# Designing a minibinder against a DUF1905 domain-containing protein

The target is a DUF1905 domain-containing protein from Cytophagales, and the binder is an 81-residue minibinder.

Target sequence: MITFTSTLQKFQKKGEKSGWTYIEISAANANKLKPGTKVSFRVRGTLDGHKIEKTSILPMGEGQFILPFNASMRKGTGKTVGEKVKVSLELDERKLQLSADLIACLEDEPAALKFFKSLPPSHQQYFSKWIDGAKTIETKTKRITVTVMACAKQMGYGEMMRAYRDGVIQ

Starting binder, the first running best: GEDEENKKLIKDLAQDAFFKARYLAKMIKDPKEKKFFKYLADIMLKVDVDDDDSRDNAMDALEALDMMIAADPELSGLLGN

Predicted starting complex, target first:
């Protein structure tokens, strides 16, 4: 477990509509987390007491890494660019998991399951995160149903979302 | 509503994809691949989640990036996959 204080940095360039915030992780601290690594890896810990897990940090050159500061972290810490955050991190090598409810429903639809499993793991995670992000059982069930229908039609996540927005899949 | 939840998810995905693409652009030596990753990073950086065309383009770029990473052991190795 490493602990340090970081001032939230912002990455913004001409023409962008959004500014993204990140936490810098020094080469020394990154080496303490996972010695000798030059590629991304996952961590767990806290940001001002807000828990994070299975969170990727990305190399930024010269042994430095960054931790992207997302919407959940902003809500959980109440912090924004220029403010200081107390960071406590350790290596997290636990495997990413998929929604058990999604997998159970896909198993009842062979064509959908076959397509879903043909997707890269990151694409599978798009569907799973959308489903598990639901705040109610009703919404979660709807998202599973739409996902299974989309997979049965061999639609990727982006195509599914467009079809859902446009009323083509319900 | 659901529309706002989806916009937040895509914004977070675009943020992650931007940093990945930027990192790959720095690490990859081949000039054509480097240029392509810079292009993908620019799409993510400029995403406007309130504009359907911009959001759809970003999602397509996101999926393309992940397909490339999955298909190439050098890329997935650089990202710790």
């Amino acid at each position: 477990m490493i602990t340090f204080t970081s001032t939230l940095q912002k990455f913004q360039k001409k023409g962008e509509k959004s500014g993204w915030t990140y936490i810098e992780i020094s080469a020394a601290n990154a080496n303490k987390l996972k010695p000798g690594t030059k590629v991304s890896f996952r961590v767990r810990g806290t940001l001002d007491g807000h828990k994070i897990e299975k969170t990727s940090i990305l190399p930024m050159g010269e042994g430095q890494f960054i931790l992207p500061f997302n919407a959940s972290m902003r809500k959980g810490t109440g912090k924004t660019v220029g403010e200081k955050v107390k960071v406590s991190l350790e290596l997290d090598e636990r495997k990413l998991q998929l929604s058990a409810d999604l997998i159970a429903c896909l198993e009842d639809e062979p064509a959908a399951l076959k397509f879903f499993k043909s997707l890269p793991p990151s694409h599978q995670q798009y569907f799973s995160k959308w489903i598990d992000g639901a705040k109610t059982i009703e919404t979660k069930t709807k998202r599973i149903t739409v996902t299974v229908m989309a997979c049965a039609k061999q639609m990727g996540y982006g195509e599914m979302m467009r079809a859902y927005r446009d009323g083509v899949i319900q | 509503g659901e529309d706002e939840e989806n916009k937040k998810l895509i914004k977070d995905l675009a943020q992650d994809a931007f940093f990945k693409a930027r990192y790959l652009a720095k690490m990859i030596k081949d000039p054509k691949e480097k240029k392509f990753f810079k292009y993908l990073a620019d799409i993510m950086l400029k995403v406007d989640v309130d504009d359907d065309d911009s959001r759809d383009n970003a999602m397509d770029a996101l999926e393309a990036l992940d397909m490339m990473i999955a298909a190439d052991p050098e890329l997935s190795g650089l990202l710790g996959n």

Every structure and every outcome below was computed by a model, and none has been tested at the bench.

## 1. Glu2Leu

The first variant changed Glu2, near the start of the binder's helix 1. Glu2 hydrogen-bonded to the target's Tyr164 and packed against it. The mutation was predicted to diminish binding, so the starting design remained the running best. The model settled on no reliable pose, so new contacts cannot be described. A likely reason is that leucine has no polar group to replace glutamate's hydrogen bond.

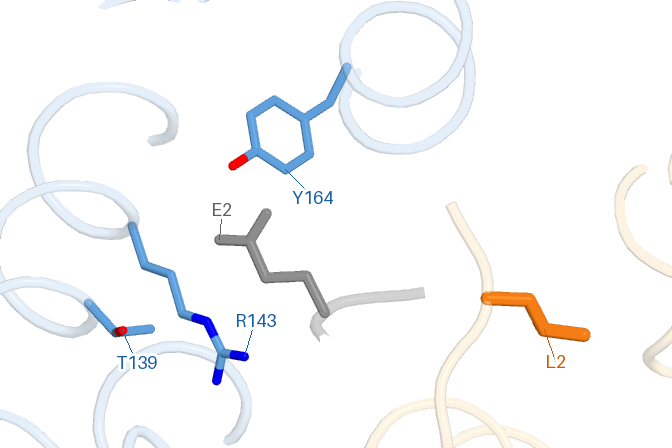
Glu2Leu in close-up, old side chain gray, new one orange and target residues blue (Thr139, Arg143, Tyr164), with the variant laid onto the earlier design's pose. Here and below, any dashes link polar atoms that lie close in one sampled model; the description keeps to bonds found in a majority of the models.

## 2. Leu9Ile, Phe18Asn, Tyr23Gln and Glu63Gln

Three of these mutations sat in helix 1, where Leu9 packed on the target's Trp130, Phe18 on Phe11 and Trp20, and Tyr23 on Pro59. The fourth was in helix 3: Glu63 packed on His123, hydrogen-bonded to it through its own backbone, and reached the backbone of Gly158 with its side chain. Together they weakened the modelled interaction, and none was kept. Again the pose was too uncertain to read. Phe18Asn may have contributed, since it put a polar side chain beside two aromatic residues, but the four effects cannot be separated.

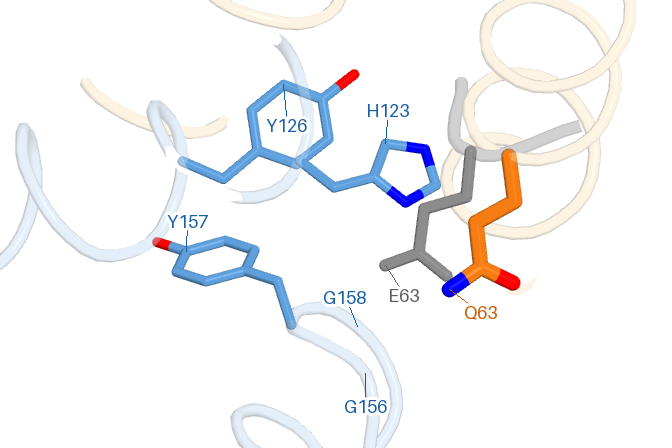
Glu63Gln in close-up, laid onto the earlier design's pose, with target residues His123, Tyr126, Gly156, Tyr157 and Gly158.

## 3. Leu79Ile

Leu79, in the short helix 4, formed a hydrogen bond from its backbone to the target's Ser40. Changing it to isoleucine was predicted to diminish binding, and the running best stood. No trustworthy pose emerged. The recorded contact does not explain the result, because isoleucine has the same backbone and is just as hydrophobic.

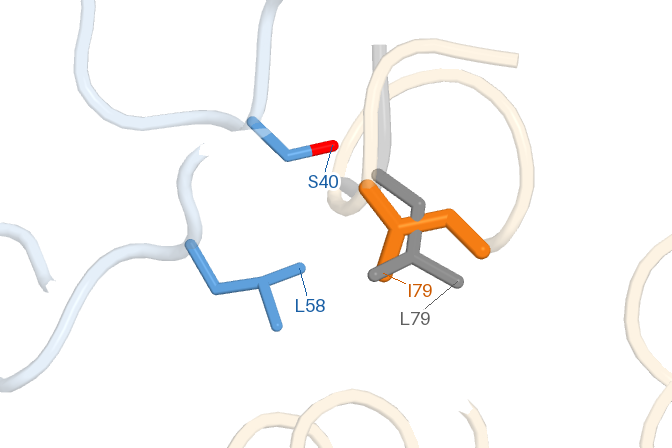
Leu79Ile in close-up, laid onto the earlier design's pose, with target residues Ser40 and Leu58.

## 4. Glu2Tyr

This variant returned to Glu2, with its hydrogen bond to and packing on Tyr164, and put tyrosine there. The modelled interaction got weaker, and glutamate stayed. The predicted placement was once more unreliable. Tyrosine can hydrogen-bond but carries no negative charge, which may matter with the target's Arg143 close by.

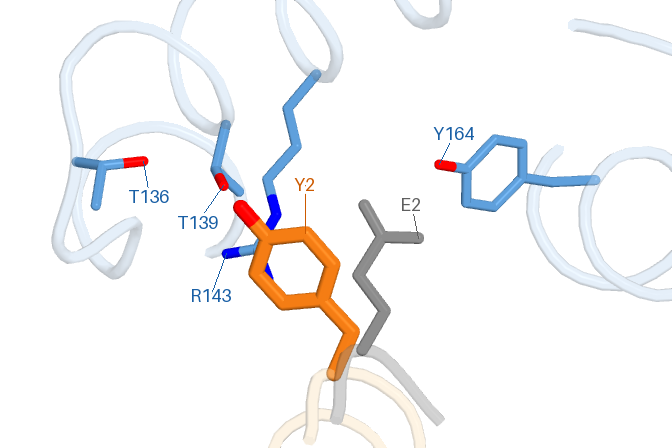
Glu2Tyr in close-up, laid onto the earlier design's pose, with target residues Thr136, Thr139, Arg143 and Tyr164.

## 5. Ala14His, Phe19Tyr, Asp60Glu and Glu63Asp

In helix 1, Ala14 packed on the target's Trp20, and Phe19 sat among Tyr22, Leu58, Ile66 and Pro68. In helix 3, Asp60 formed a salt bridge with Arg162, while Glu63 held His123 and the backbone of Gly158. The combined mutations were predicted to diminish binding, and all four were dropped. The model offered no dependable pose. One possible factor is that aspartate at 63 keeps the charge on a shorter side chain, which may not reach as far.

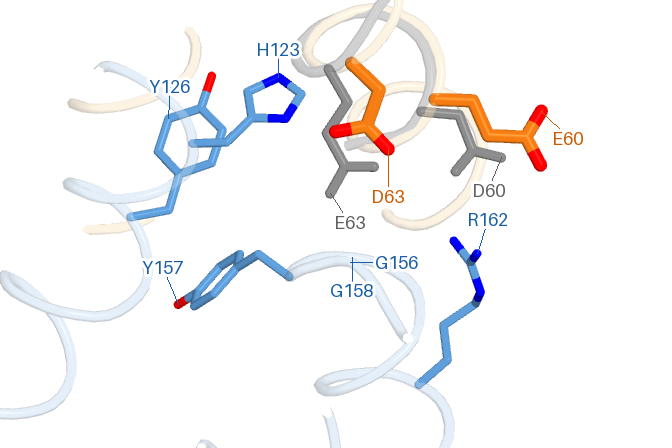
Glu63Asp and Asp60Glu in close-up, laid onto the earlier design's pose, with target residues His123, Tyr126, Gly156, Tyr157, Gly158 and Arg162.

## 6. Ala14Leu

Here Ala14, the small helix 1 residue resting on the target's Trp20, became leucine. The mutation was predicted to boost binding by a large margin, and Leu14 was carried forward in a new running best. Leu14 still packed on Trp20. Elsewhere, Glu5 gained a salt bridge with Lys135 and Asn6 a hydrogen bond to Trp130, while Val47 lost its packing on Trp20. The likely reason is size: leucine can cover more of the tryptophan's hydrophobic surface than alanine can.

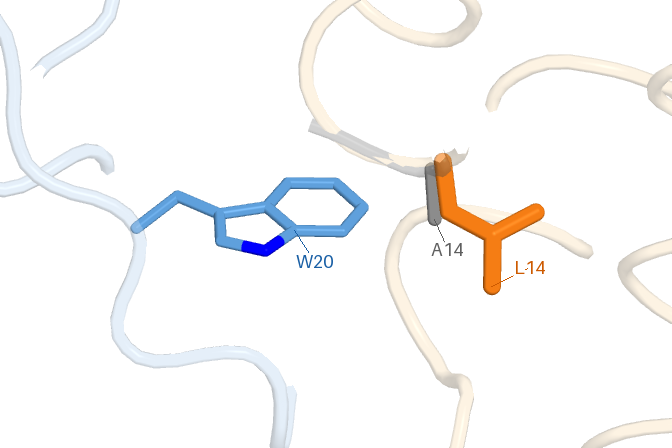
Ala14Leu in close-up, with target residue Trp20.

## 7. Met44Leu

Met44, in helix 2, lay at the edge of contact with the target's Trp20. With leucine there, the modelled interaction got stronger, and Leu44 joined Leu14 in the running best. Leu44 now hydrogen-bonded to Trp20 through its backbone. Leu45 gained a backbone hydrogen bond to Ser18 but lost its packing on Trp20, which Val47 took up again. Ile10 reached Met161, and Glu5 lost its salt bridge with Lys135. Since the new bond at 44 came from the backbone, the benefit may reflect a small resettling of this region rather than leucine's own side-chain contacts.

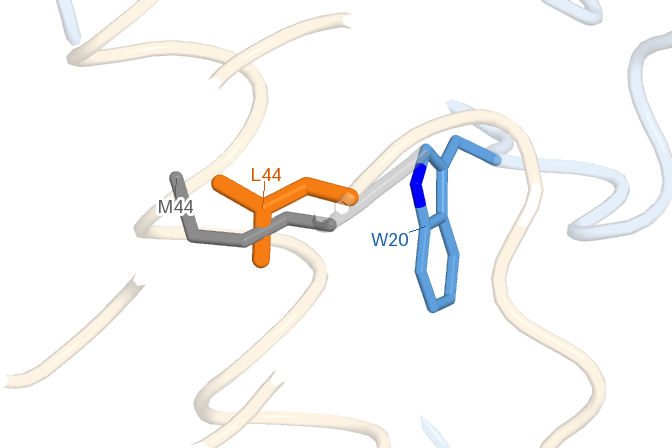
Met44Leu in close-up, with target residue Trp20.

## 8. Asp16Ser, Leu45Asn, Asp56Glu and Leu78Ile

Asp16 (helix 1) had only marginal contact with the target's Leu58 and Pro68, and Leu78 (helix 4) with Lys38, Val39 and Pro59. Leu45 (helix 2) packed on Phe11, Lys13 and Glu16, with backbone hydrogen bonds to Lys17 and Ser18. Asp56 (helix 3) packed on Arg162 and formed a salt bridge with Arg165. This variant was predicted to bind far more weakly, and the running best was unchanged. The binder shifted to a different pose, in which none of the four new residues touched the target steadily. Losing hydrophobic Leu45 may have played a part, though the set does not isolate it.

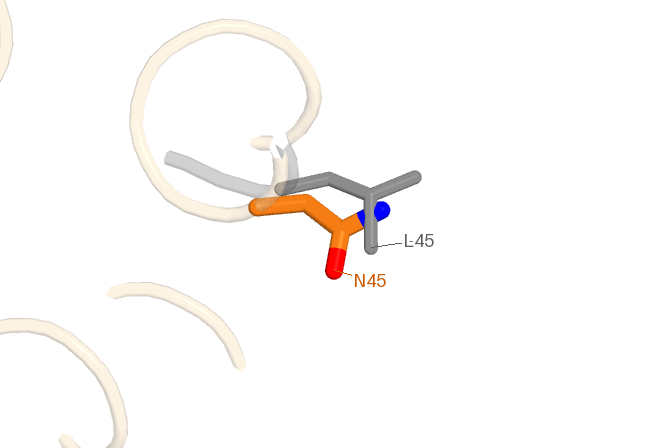
Leu45Asn in close-up, with the old binder laid onto the new pose and no target residue near enough to be drawn.

## 9. Asn6Asp

Asn6, in helix 1, hydrogen-bonded to the target's Trp130 and packed on Met161. Its change to aspartate was predicted to diminish binding, and Asn6 was retained. Yet Asp6 kept both contacts and added a salt bridge with Arg143. The contacts therefore do not explain the loss; an extra salt bridge in a model does not guarantee a better prediction.

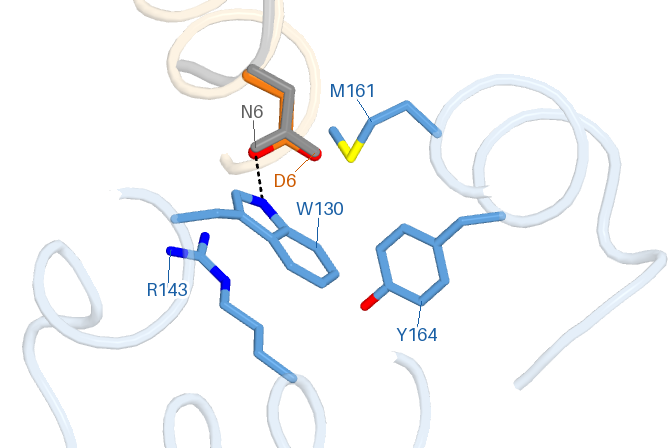
Asn6Asp in close-up, with target residues Trp130, Arg143, Met161 and Tyr164.

## 10. Asp56Pro

Asp56 packed on the target's Arg162 and paired with Arg165 from within helix 3. Replacing it with proline weakened the modelled interaction severely, and the running best kept its aspartate. No believable pose resulted. Proline commonly disrupts helices, so damage to the binder's own fold is a plausible cause, alongside the lost charge.

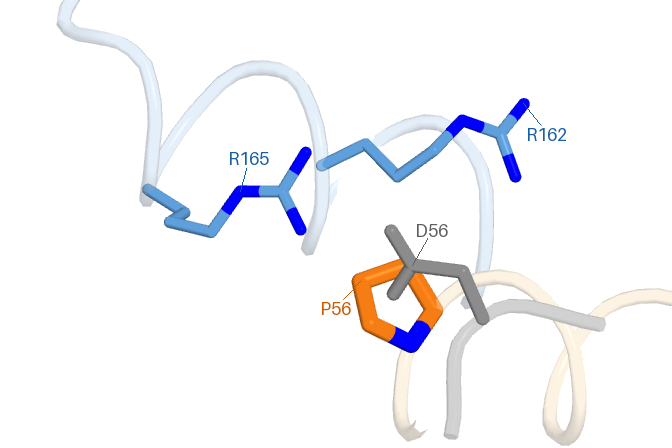
Asp56Pro in close-up, with target residues Arg162 and Arg165.

## 11. Lys8Glu

Lys8, in helix 1, grazed the target's Ala71. Reversing its charge left predicted binding about level, and the mutation was not kept at this point. Glu8 formed a salt bridge with Lys75. Against that, Asp12 lost its hydrogen bond to the backbone of Ala71, Leu45 lost its packing on Glu16 and a backbone hydrogen bond with Ser18, and Lys46 packed on Glu16 but came close to like-charged Lys13. Gains and losses may simply have offset each other.

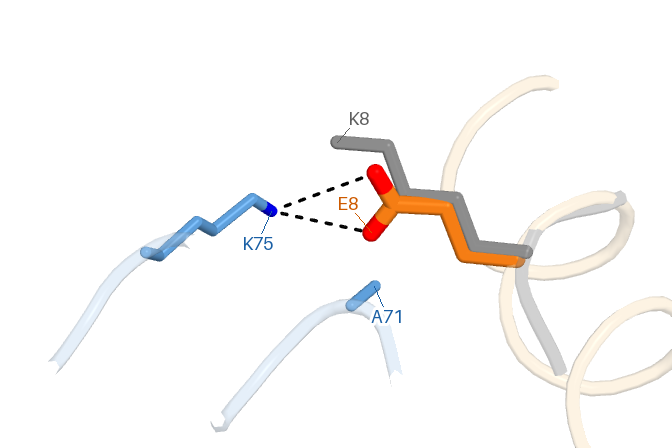
Lys8Glu in close-up, with target residues Ala71 and Lys75.

## 12. Lys8Glu, Asp16Val, Ile28Thr and Asp52Pro

Lys8Glu came back with three companions. Lys8 and Asp16 had only slight contact with the target, Ile28 (in a loop) had none, and Asp52 (helix 3) packed on and formed a salt bridge with Arg165. The set was predicted to boost binding, and all four mutations entered the running best. Glu8 packed on Ala71, Val16 stayed marginal, Thr28 touched nothing, and Pro52 only grazed Arg165. Asp48 gained packing on Lys17 and Leu79 on Pro59, while Phe19 lost Pro68 and Leu45 and Leu79 each lost one backbone hydrogen bond. These contacts do not identify the source of the gain. Lys8Glu alone had been neutral, and the other three were never separated.

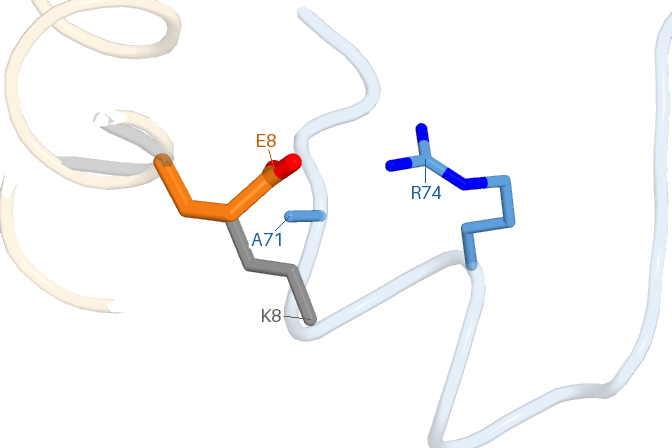
Lys8Glu in close-up, with target residues Ala71 and Arg74.

## 13. Glu2Phe, Lys11Arg, Lys46Arg and Asp56Glu

In the running best, Glu2 formed a salt bridge with the target's Arg143 and held Tyr164. Lys11 (helix 1) packed on Trp20 near like-charged Arg74, Lys46 (helix 2) touched nothing, and Asp56 packed on Arg162 and paired with Arg162 and Arg165. The combination was predicted to bind far more weakly, and was discarded. Phe2 packed on Arg165 instead, Arg11 stayed on Trp20, Arg46 bonded to the backbone of Lys14 and Gly15 but sat near Lys13, and Glu56 kept only the Arg165 salt bridge. Uncharged Phe2 could not pair with Arg143, which may be part of the cause.

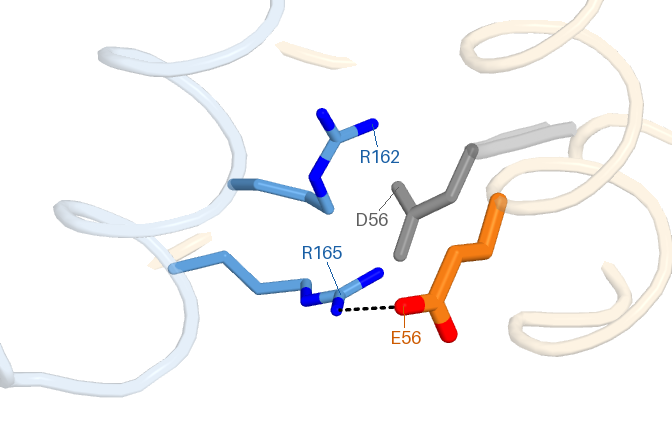
Asp56Glu in close-up, with target residues Arg162 and Arg165.

## 14. Lys11Glu, Leu45Asp, Asp56Val and Gly80Asp

Lys11 packed on the target's Trp20, Leu45 on Phe11, Lys13 and Glu16, and Asp56 on Arg162 with its two salt bridges; Gly80, in the final loop, skimmed Val39. The modelled interaction got weaker, and the running best held. There were new polar contacts: Glu11 with Arg74, Asp45 with Ser18, and Asp80 with Ser40. Val56 kept its packing on Arg162 but lost both salt bridges. Asp45 gave up Leu45's packing, a possible cost that the new polar contacts did not repay.

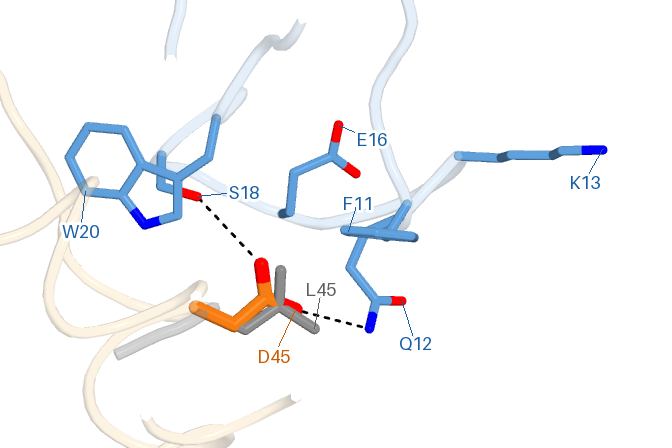
Leu45Asp in close-up, with target residues Phe11, Gln12, Lys13, Glu16, Ser18 and Trp20.

## 15. Leu79His

By now Leu79 packed on the target's Pro59 and shared a backbone hydrogen bond with Ser40. Histidine in its place made little predicted difference, and leucine stayed. His79 preserved both contacts and added another backbone hydrogen bond to Ser40, which fits a position that works largely through its backbone. That still leaves the earlier isoleucine result unexplained.

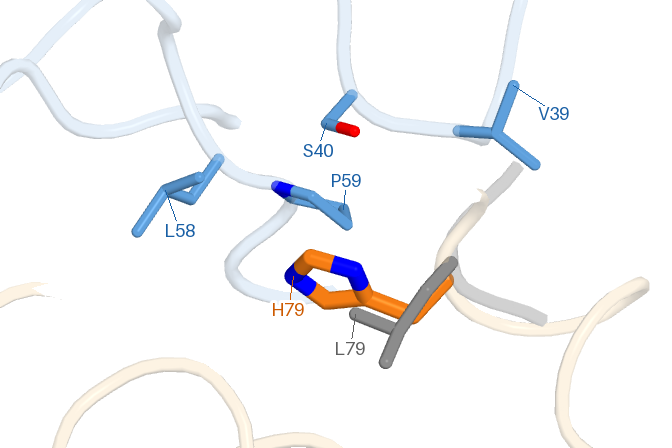
Leu79His in close-up, with target residues Val39, Ser40, Leu58 and Pro59.

## 16. Asp56Asn

This variant removed the charge from Asp56, which packed on the target's Arg162 and formed salt bridges with Arg162 and Arg165. Predicted binding was essentially unchanged, and the mutation was not adopted. Asn56 still packed on Arg162, without the salt bridges. Elsewhere, Asp42 paired with Lys13, which may have compensated. Losing the charge is thus unlikely to account alone for the severe effect of proline here.

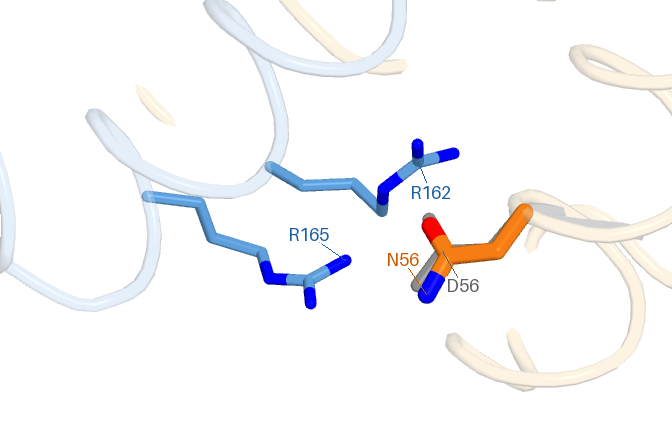
Asp56Asn in close-up, with target residues Arg162 and Arg165.

## 17. Glu2Lys, Leu45Gln, Glu63Leu and Asp66Glu

Glu2 held the target's Arg143 and Tyr164, Leu45 packed on Phe11, Lys13 and Glu16, and Glu63 packed on His123. Asp66, also in helix 3, hydrogen-bonded to His123 and Tyr126. The four mutations together were predicted to diminish binding, and none was kept. Gln45 retained its predecessor's packing, and Leu63 added Tyr126, but Glu66 switched to Ser122. Lys2 kept only Tyr164; its positive charge near Arg143 is one plausible liability.

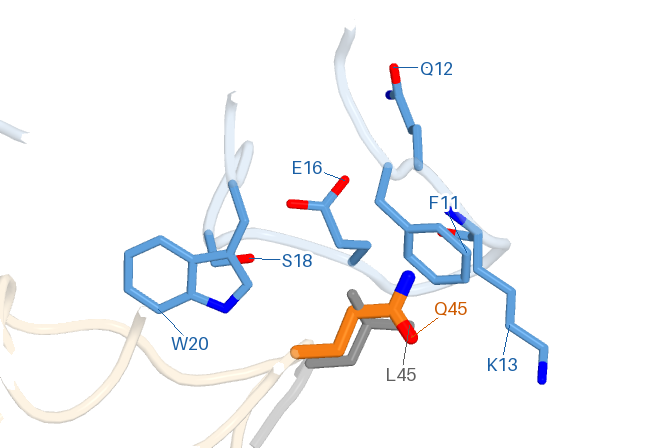
Leu45Gln in close-up, with target residues Phe11, Gln12, Lys13, Glu16, Ser18 and Trp20.

## 18. Phe18Tyr

Phe18 packed on the target's Phe11 and Trp20 from helix 1. Tyrosine there was predicted to bind about as well, so phenylalanine stayed. Tyr18 kept both contacts, as might be expected of another aromatic ring.

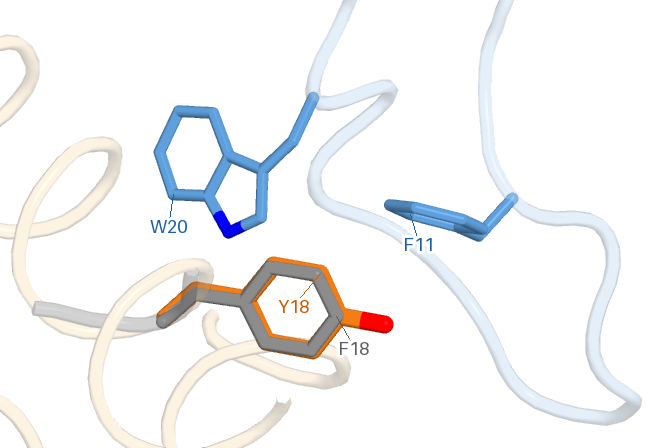
Phe18Tyr in close-up, with target residues Phe11 and Trp20.

## The final design

The overall best was the variant from trial 12, carrying Lys8Glu, Ala14Leu, Asp16Val, Ile28Thr, Met44Leu and Asp52Pro. It was predicted to bind far better than the starting design.

Final binder: GEDEENKELIKDLLQVAFFKARYLAKMTKDPKEKKFFKYLADILLKVDVDDPDSRDNAMDALEALDMMIAADPELSGLLGN

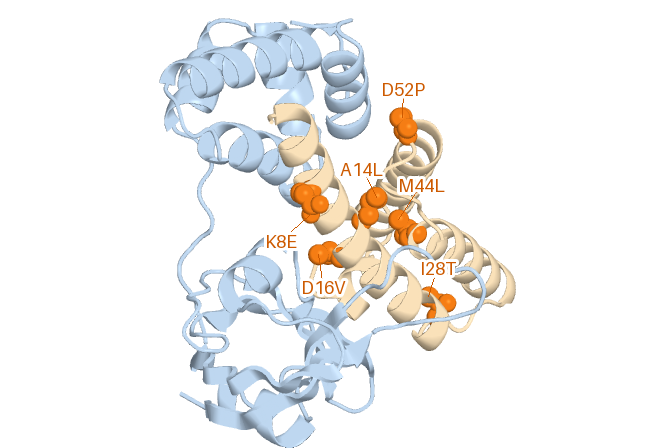
The whole final complex, target pale blue and binder pale orange, with the side chains that differ from the start as orange spheres.

## What this target wants from a binder

The predictions favored a hydrophobic helix 1 face against the target's Trp20 and Phe11. Leucine at 14 had the clearest support, and position 18 accepted either phenylalanine or tyrosine. Leucine was also favored at 44. At 45, leucine is the cautious choice: asparagine, aspartate and glutamine appeared only in weaker combinations, so none was judged alone.

Near Arg143 and Tyr164, the predictions favored glutamate at position 2. Leucine and tyrosine each weakened the modelled interaction on their own, and phenylalanine and lysine appeared in weaker sets. Asparagine was preferred to aspartate at 6, despite the latter's added salt bridge.

In helix 3, position 56 faces Arg162 and Arg165. Aspartate and asparagine were predicted to be about equal there, while proline was strongly disfavored. Keeping Glu63 near His123, and Asp66 near His123 and Tyr126, is sensible but less certain, since their replacements were tried only in groups. At 79, leucine and histidine were comparable, whereas isoleucine fared worse in the starting design.

The broader lesson is to fill the hydrophobic surface around Trp20, keep a negative charge facing Arg143, avoid proline at position 56, and not to count a new polar contact as a gain in itself.